Designing a small binder for a bacterial PH domain-containing protein

The target is a bacterial PH domain-containing protein.

Target sequence: MGKKDFDEFIKKQRAKADEEREINWSMKRDEWLTCLDQLYKKILSMMKKYTESGDVSVEYREKAINEEWIGEYKAKIMILKFKGNEVSFDPIGTILIGAKGRVDLKGSAGTVKFVLVNKQSVGLREKAAIHVSGGSKTEPKEQEPEKIEWDWKIATPPPRIKYIELNEESFFDALMEVING

Starting binder: QTFEEMVEYFYKEVLVDDFLEEASSYTKKEFKKLLKEYIKETLEEEGLDFDEDEIAKEVIKKLEYYLFLNQ

This is the structural model for those sequences.
Amino acid sequence: MGKKDFDEFIKKQRAKADEEREINWSMKRDEWLTCLDQLYKKILSMMKKYTESGDVSVEYREKAINEEWIGEYKAKIMILKFKGNEVSFDPIGTILIGAKGRVDLKGSAGTVKFVLVNKQSVGLREKAAIHVSGGSKTEPKEQEPEKIEWDWKIATPPPRIKYIELNEESFFDALMEVING
Amino acid sequence: QTFEEMVEYFYKEVLVDDFLEEASSYTKKEFKKLLKEYIKETLEEEGLDFDEDEIAKEVIKKLEYYLFLNQ
């Protein structure tokens, strides 16, 4: 009797959690696309000198992204062109380990990942504390909904991937890395 | 060693911080590729005859909510 009642309760809790997860997907997509537009505005602000002089031209190409649970949607690839060179900012998606969005800066010499993460994040290591499910040592510091302050950062190559602040210095370092290597 | 024991072994290996640090910002597809390569190498070293694709699939299924959905 009691076990059957408990089984029914558990089934209801699972169904409710699944429904809430699905409802949030369109909101997550829209937030990501807004952050993507903000990234492009920030990049163009840093490139202003060169785009105004005509040394760099800006083009956009549309891309269909298909992600599990979210479905298909359109996003913009931003392309920067200058004499003898071209780089692209390729939006990858949102369903990622430790990040809420990713854009790959691609050039002839390589790729640099731009990642959308919590502003305070310096790497994935901070979130590993949730893995101890049976005997949790994780102290619930954030019982309130954490205010989402998302920030674009640059992920370093492995090993030991870290997140570097995206600013004028780091942006142009990344740009030269994908152009020259 | 059973299939379930192998899945549990690799599940625990992924939970070690070093493995996940090397997969930061990876998509599910990229992570599965990395995990399959690791599983294959481990199975070959131990002389074990299991399907690395099936093990990777079950490991990811166990981790899916925590890695991709609980963000």

Every structure and outcome here is a computed view of the interface, not a laboratory result.

We begin with Y11E + S25T. Binder Tyr11 has no steady contact, while loop residue Ser25 hydrogen-bonds through its backbone to target Ile97 and Arg102. One would expect this mutant to bind more tightly than the starting design, and it becomes the running best. Thr25 keeps those bonds, adds one to target Lys113 and packs against Val115, although binder Ser24 loses some packing. Glu11 stays off the interface, so threonine is the likelier contributor.

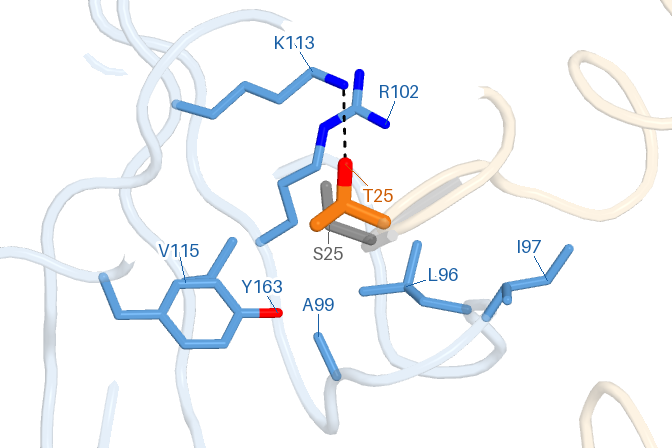
S25T beside target Ile97, Arg102, Lys113 and Val115, with the old side chain gray, the new one orange and target residues blue. Dashes in these pictures mark polar contacts in a single prediction; the text follows the consensus of the predictions, so the two can differ.

Next comes V16L + S24L. Binder Val16 makes no lasting contact, and Ser24 only grazes target Ile97, Lys113, Ile161 and Tyr163. Incorporating the pair is predicted to reduce affinity sharply. No reliable bound arrangement emerges. Leucine may crowd the loop at 24, or the change at 16 may disturb the binder's fold.

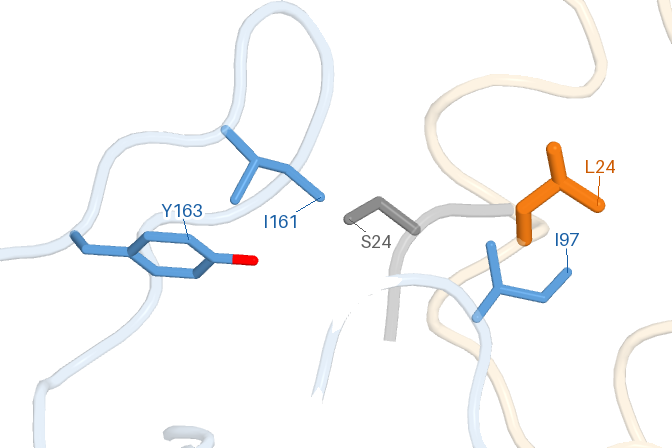
S24L overlaid on the earlier pose, near target Ile97, Ile161 and Tyr163.

E21W + A23W alters the binder's second helix, where Glu21 hydrogen-bonds to the backbone of target Arg160 and Ala23 brushes Ile97. The mutant should bind less tightly than the running best. Trp21 lies against target Arg125 and Arg160 without the hydrogen bond, and Trp23 gains nothing. The added packing apparently does not repay the loss of a polar contact.

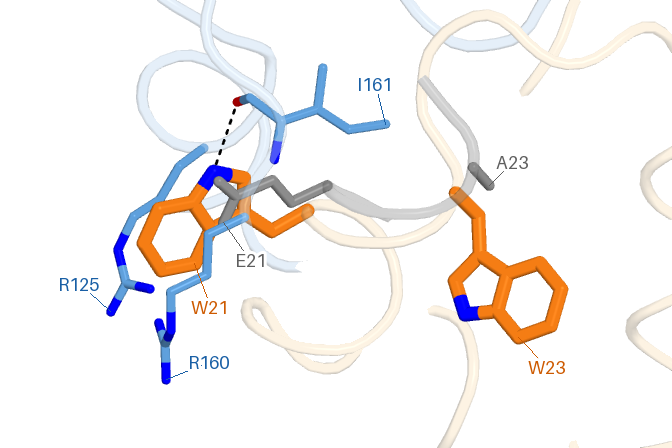
E21W + A23W, with target Arg125, Arg160 and Ile161.

In Y66L + Q71N, binder Tyr66 has no regular partner, and the terminal Gln71 skims target Leu96, Gly98, Ala99 and Lys100. With these mutations, the modelled interaction is essentially undisturbed, so the running best stays. Asn71 hydrogen-bonds to target Leu96, Ala99 and Lys100, perhaps to little effect because a chain end is mobile and exposed to water.

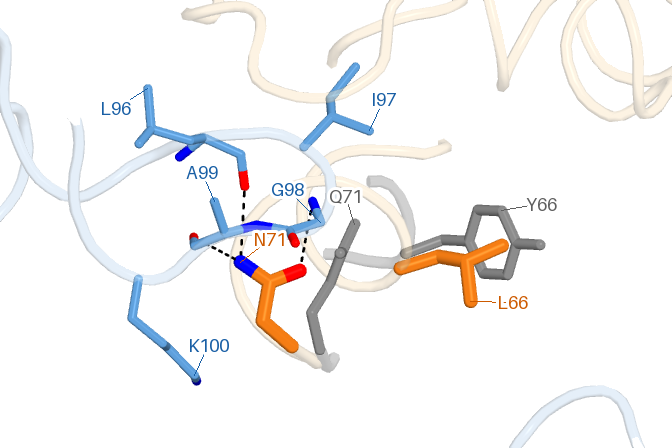
Y66L + Q71N, with target residues Leu96 through Lys100.

Now take K28R + L69F. Binder Lys28 forms a salt bridge with target Glu68, and Leu69 rests on target Trp25 and Trp69. One would expect this mutant to bind about as tightly as the running best, which it does not replace. Arg28 keeps the bridge and Phe69 keeps both tryptophans, so preserving charge and hydrophobic character seems sufficient here.

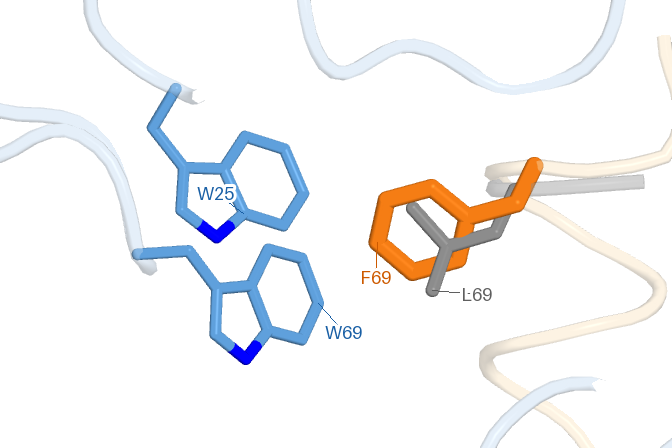
L69F with target Trp25 and Trp69.

F31Y + L67F changes binder Phe31, which packs against target Ile97, and Leu67, which lightly touches Leu96 and Ile97. Incorporating both is expected to lower affinity greatly. Each new ring contacts target Ile97, but the binder shifts. An added hydroxyl or extra bulk may fit poorly around this hydrophobic residue.

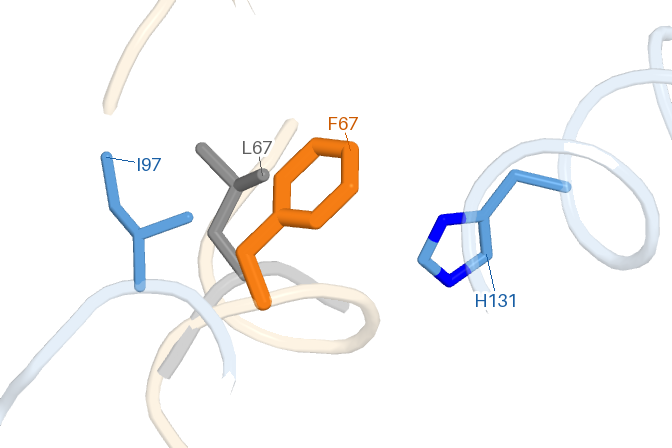
L67F with target Ile97 and His131.

In E30W + E64Y, binder Glu30 starts in a salt bridge with target Arg102, while Glu64 lies against target Trp69, near the like-charged Glu68. The mutant should bind far less tightly than the running best. Tyr64 hydrogen-bonds to both neighbors, but Trp30 finds no partner, the binder moves, and its Leu69 leaves target Trp69. Losing the bridge plausibly outweighs any relief of repulsion.

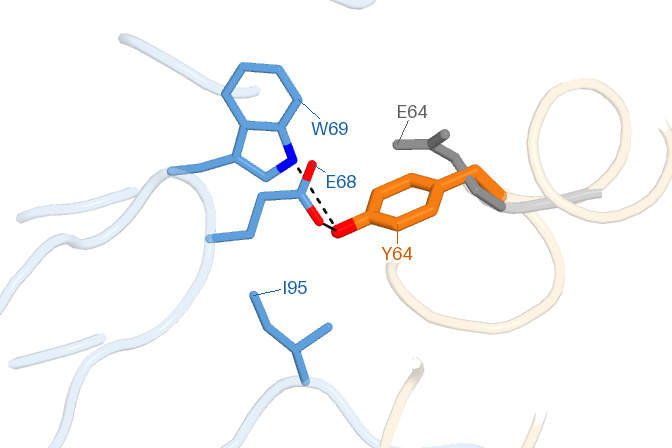
E64Y with target Glu68, Trp69 and Ile95.

E21W + T25E replaces binder Glu21, bonded to target Arg160, and Thr25, whose side chain meets target Lys113 and Val115. Due to these mutations, the predicted interaction is weakened. Glu25 gains a salt bridge to target Lys113 and a hydrogen bond to Tyr163, while Trp21 trades its bond for packing on Leu124. Both Trp21 mutants fare worse, which casts suspicion on tryptophan without clearing Glu25.

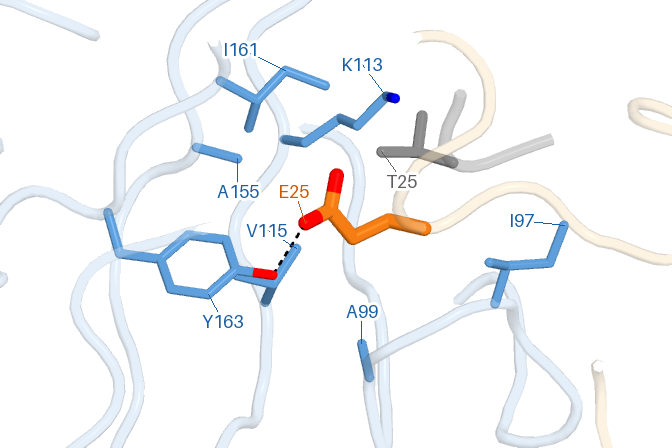
T25E with target Ile97, Lys113, Val115 and Tyr163.

Consider E21Y + E30M, which replaces the binder glutamates that engage target Arg160 and Arg102. One would expect much weaker binding than for the running best. The mutant has no dependable pose, possibly because it gives up both polar contacts and negative charge opposite a basic surface.

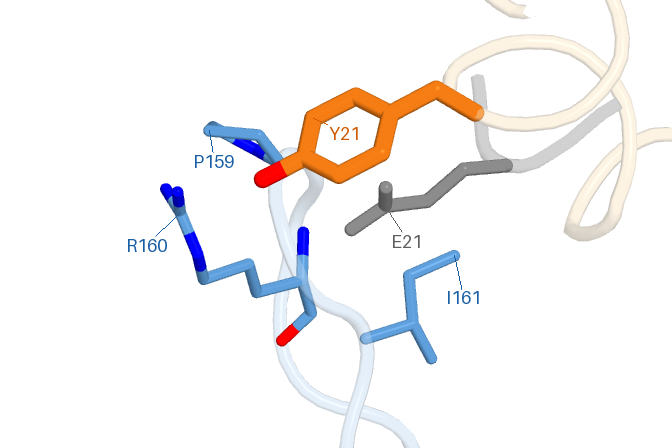
E21Y overlaid on the earlier pose, near target Pro159, Arg160 and Ile161.

E21Q + T25A again changes binder Glu21, at target Arg160, and Thr25, at target Lys113 and Val115. Incorporating these is predicted to boost affinity, and the mutant becomes the running best. Gln21 packs against and hydrogen-bonds to target Arg125, binder Glu22 takes up target Pro159 and Arg160, and binder Ser24 regains target Ile161. Ala25 keeps only its backbone bonds, so threonine's extra contacts look dispensable. A small side chain may let the loop settle, though neither mutation is tested alone.

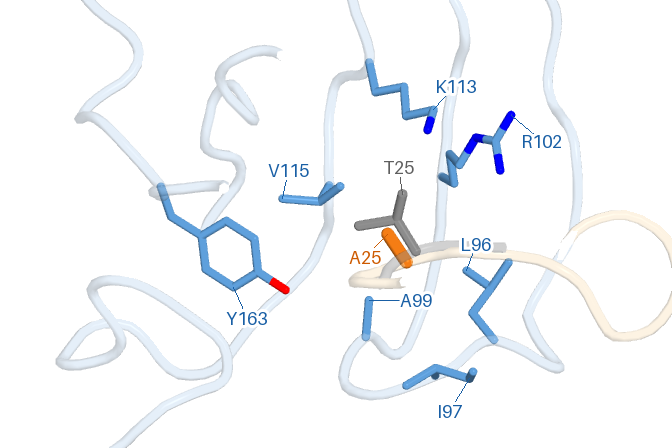
T25A with target Ile97, Arg102, Lys113 and Val115.

In Y26R + L69F, binder Tyr26 pairs backbone to backbone with target Ile97, and Leu69 sits on the target's tryptophans. The mutant should bind much less tightly than the running best. These contacts survive, and Phe69 also reaches target Ile95, so the contacts do not explain the drop. Since Phe69 was tolerated earlier, Arg26 is the stronger suspect.

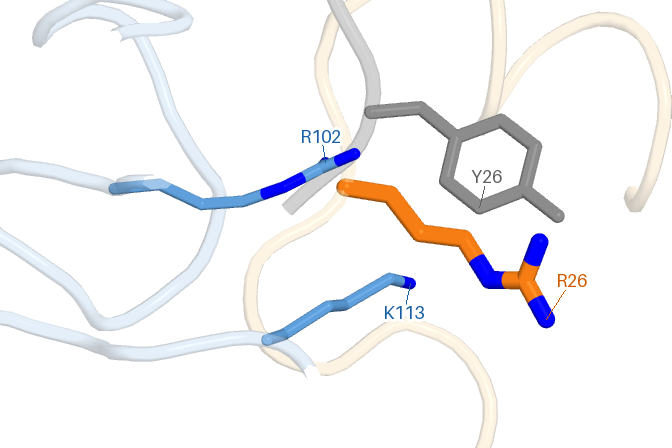
Y26R with target Arg102 and Lys113.

Q21D + Y26K changes binder Gln21, the partner of target Arg125, and Tyr26, at target Ile97. Due to the pair, the computed interaction is undermined. Asp21 switches to target Pro159, Arg160 and Ile161, and binder Glu22 loses its hold there. Lys26 keeps the backbone bond but approaches target Lys113, so repulsion may contribute, as it might with Arg26.

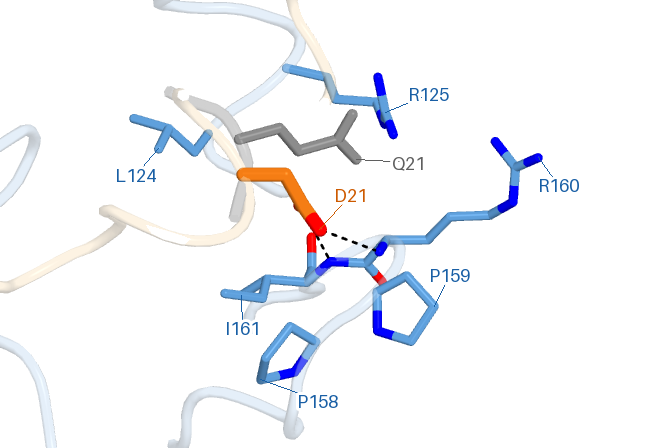
Q21D with target Arg125, Pro159, Arg160 and Ile161.

For E22K + F68A, recall that binder Glu22 meets target Pro159 and Arg160, while Phe68 covers target Ile95, Leu96 and Ile97. One would expect this mutant to bind far more weakly than the running best. No convincing complex forms. Either reversing a charge near arginine or removing a hydrophobic anchor could be responsible.

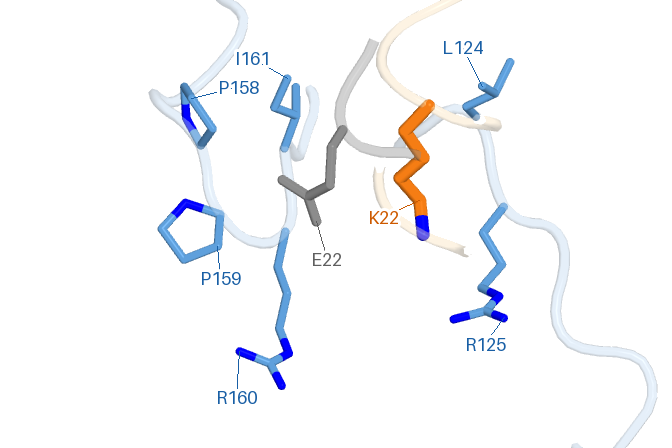
E22K overlaid on the earlier pose, near target Arg125, Pro159 and Arg160.

E30W + F68V replaces binder Glu30, bridged to target Arg102, and Phe68, on the target's Ile95 to Ile97 stretch. Incorporating them is predicted to cut affinity severely. The binder's placement is uncertain. Valine is hydrophobic but probably too short to substitute for the ring, and the salt bridge is removed too.

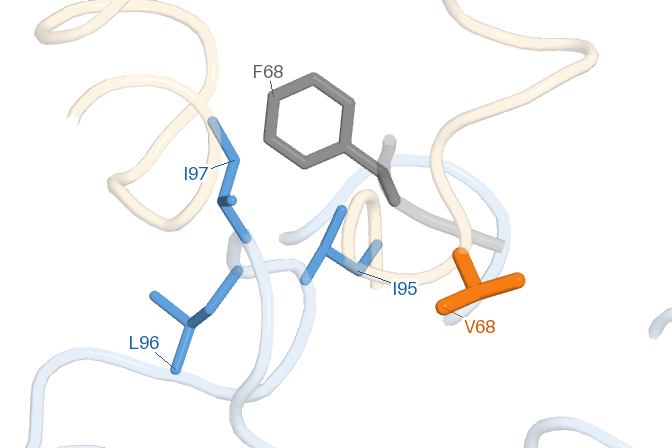
F68V overlaid on the earlier pose, near target Ile95, Leu96 and Ile97.

In D18T + Q71E, binder Asp18 begins in a salt bridge with target Arg125, and Gln71 is in glancing contact with target Lys28, Thr94 and Lys100. The mutant should bind about as well as the running best, which is retained. Thr18 loses the bridge, and Glu71 packs against target Lys100. That bridge seems expendable, unless the two effects cancel.

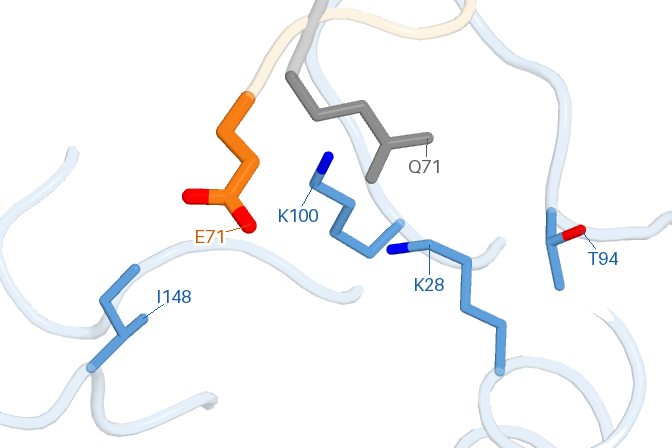
Q71E with target Lys28, Thr94 and Lys100.

E30R + F68H alters the binder's partners for target Arg102 and the Ile95 to Ile97 stretch. Due to these mutations, the predicted interaction is greatly weakened. No pose can be trusted. Arginine would face a like charge, and histidine offers a smaller, more polar ring to a hydrophobic patch, so either could hurt.

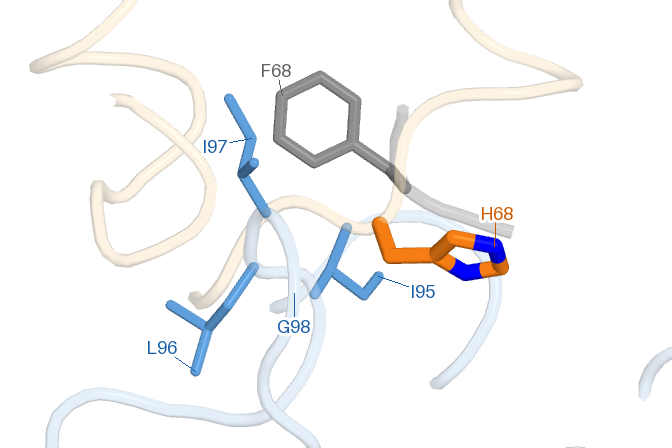
F68H overlaid on the earlier pose, near target Ile95, Leu96 and Ile97.

Turn to A25R + L69I. Binder Ala25 makes backbone bonds to target Ile97 and Arg102, and Leu69 contacts target Trp25 and Trp69. One would expect far weaker binding than for the running best. The mutant finds no well-defined position. Arginine would bring bulk and positive charge near target Arg102 and Lys113, though isoleucine's branching could also matter.

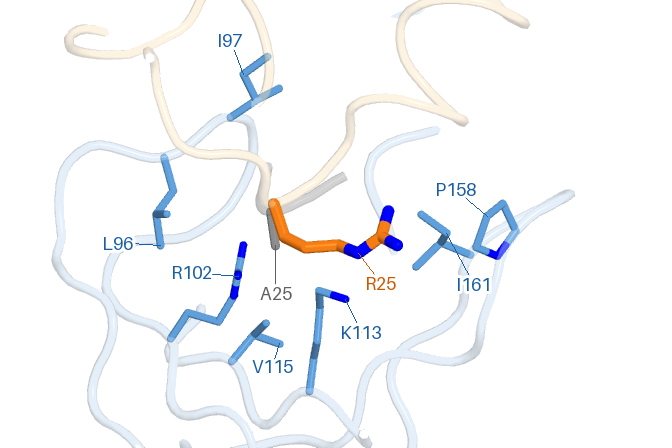
A25R with target Ile97, Arg102, Lys113 and Val115.

Q21E + Q71N changes binder Gln21, bonded to target Arg125, and Gln71, loosely placed near target Lys100. Incorporating both is predicted to leave affinity about the same, so neither is kept. Glu21 forms a salt bridge with target Arg125, and Asn71 bonds to the backbone of target Leu96, Gly98 and Ala99. However, the binder shifts and its Glu22 loses its contacts, perhaps offsetting those gains.

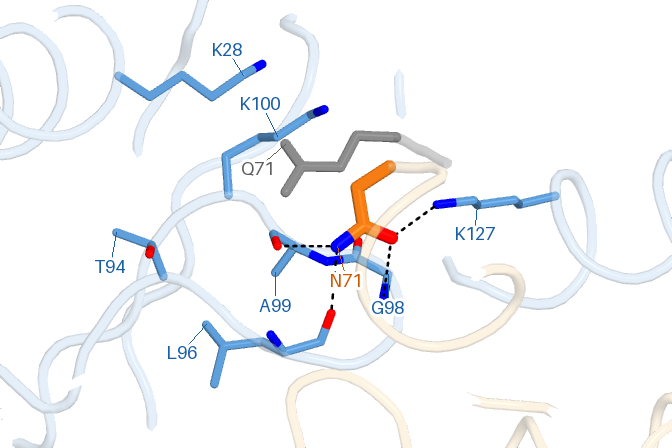
Q71N with target Leu96, Gly98, Ala99 and Lys100.

The best design overall carries Y11E + E21Q + S25A relative to the start. It has a confidently modelled interface and is predicted to bind more tightly than the starting binder.

Final binder: QTFEEMVEYFEKEVLVDDFLQEASAYTKKEFKKLLKEYIKETLEEEGLDFDEDEIAKEVIKKLEYYLFLNQ

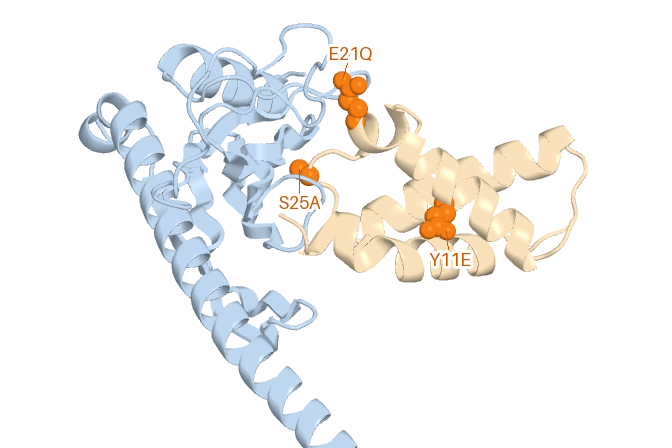
The final complex, with the target pale blue, the binder pale orange and the side chains that differ from the start as orange spheres.

The predictions favor a binder built around target Ile97, with backbone bonds from binder positions 25 and 26 and hydrophobic packing from Phe31 and Phe68. They favor small residues at 24 and 25, tyrosine at 26, and leucine or phenylalanine at 69 against the target's tryptophans. Among polar residues, they favor Glu30 opposite target Arg102, lysine or arginine at 28 opposite target Glu68, glutamine or glutamate at 21 near target Arg125, and Glu22 beside target Arg160. Binder positions 18, 66 and 71 appear tolerant.

Because the mutations come in pairs, the warnings are inferences. The predictions disfavor aromatic residues at binder position 21, positive charge at 22, 25, 26 or 30, any loss of Glu30, a smaller or more polar residue at 68, and extra bulk around target Ile97.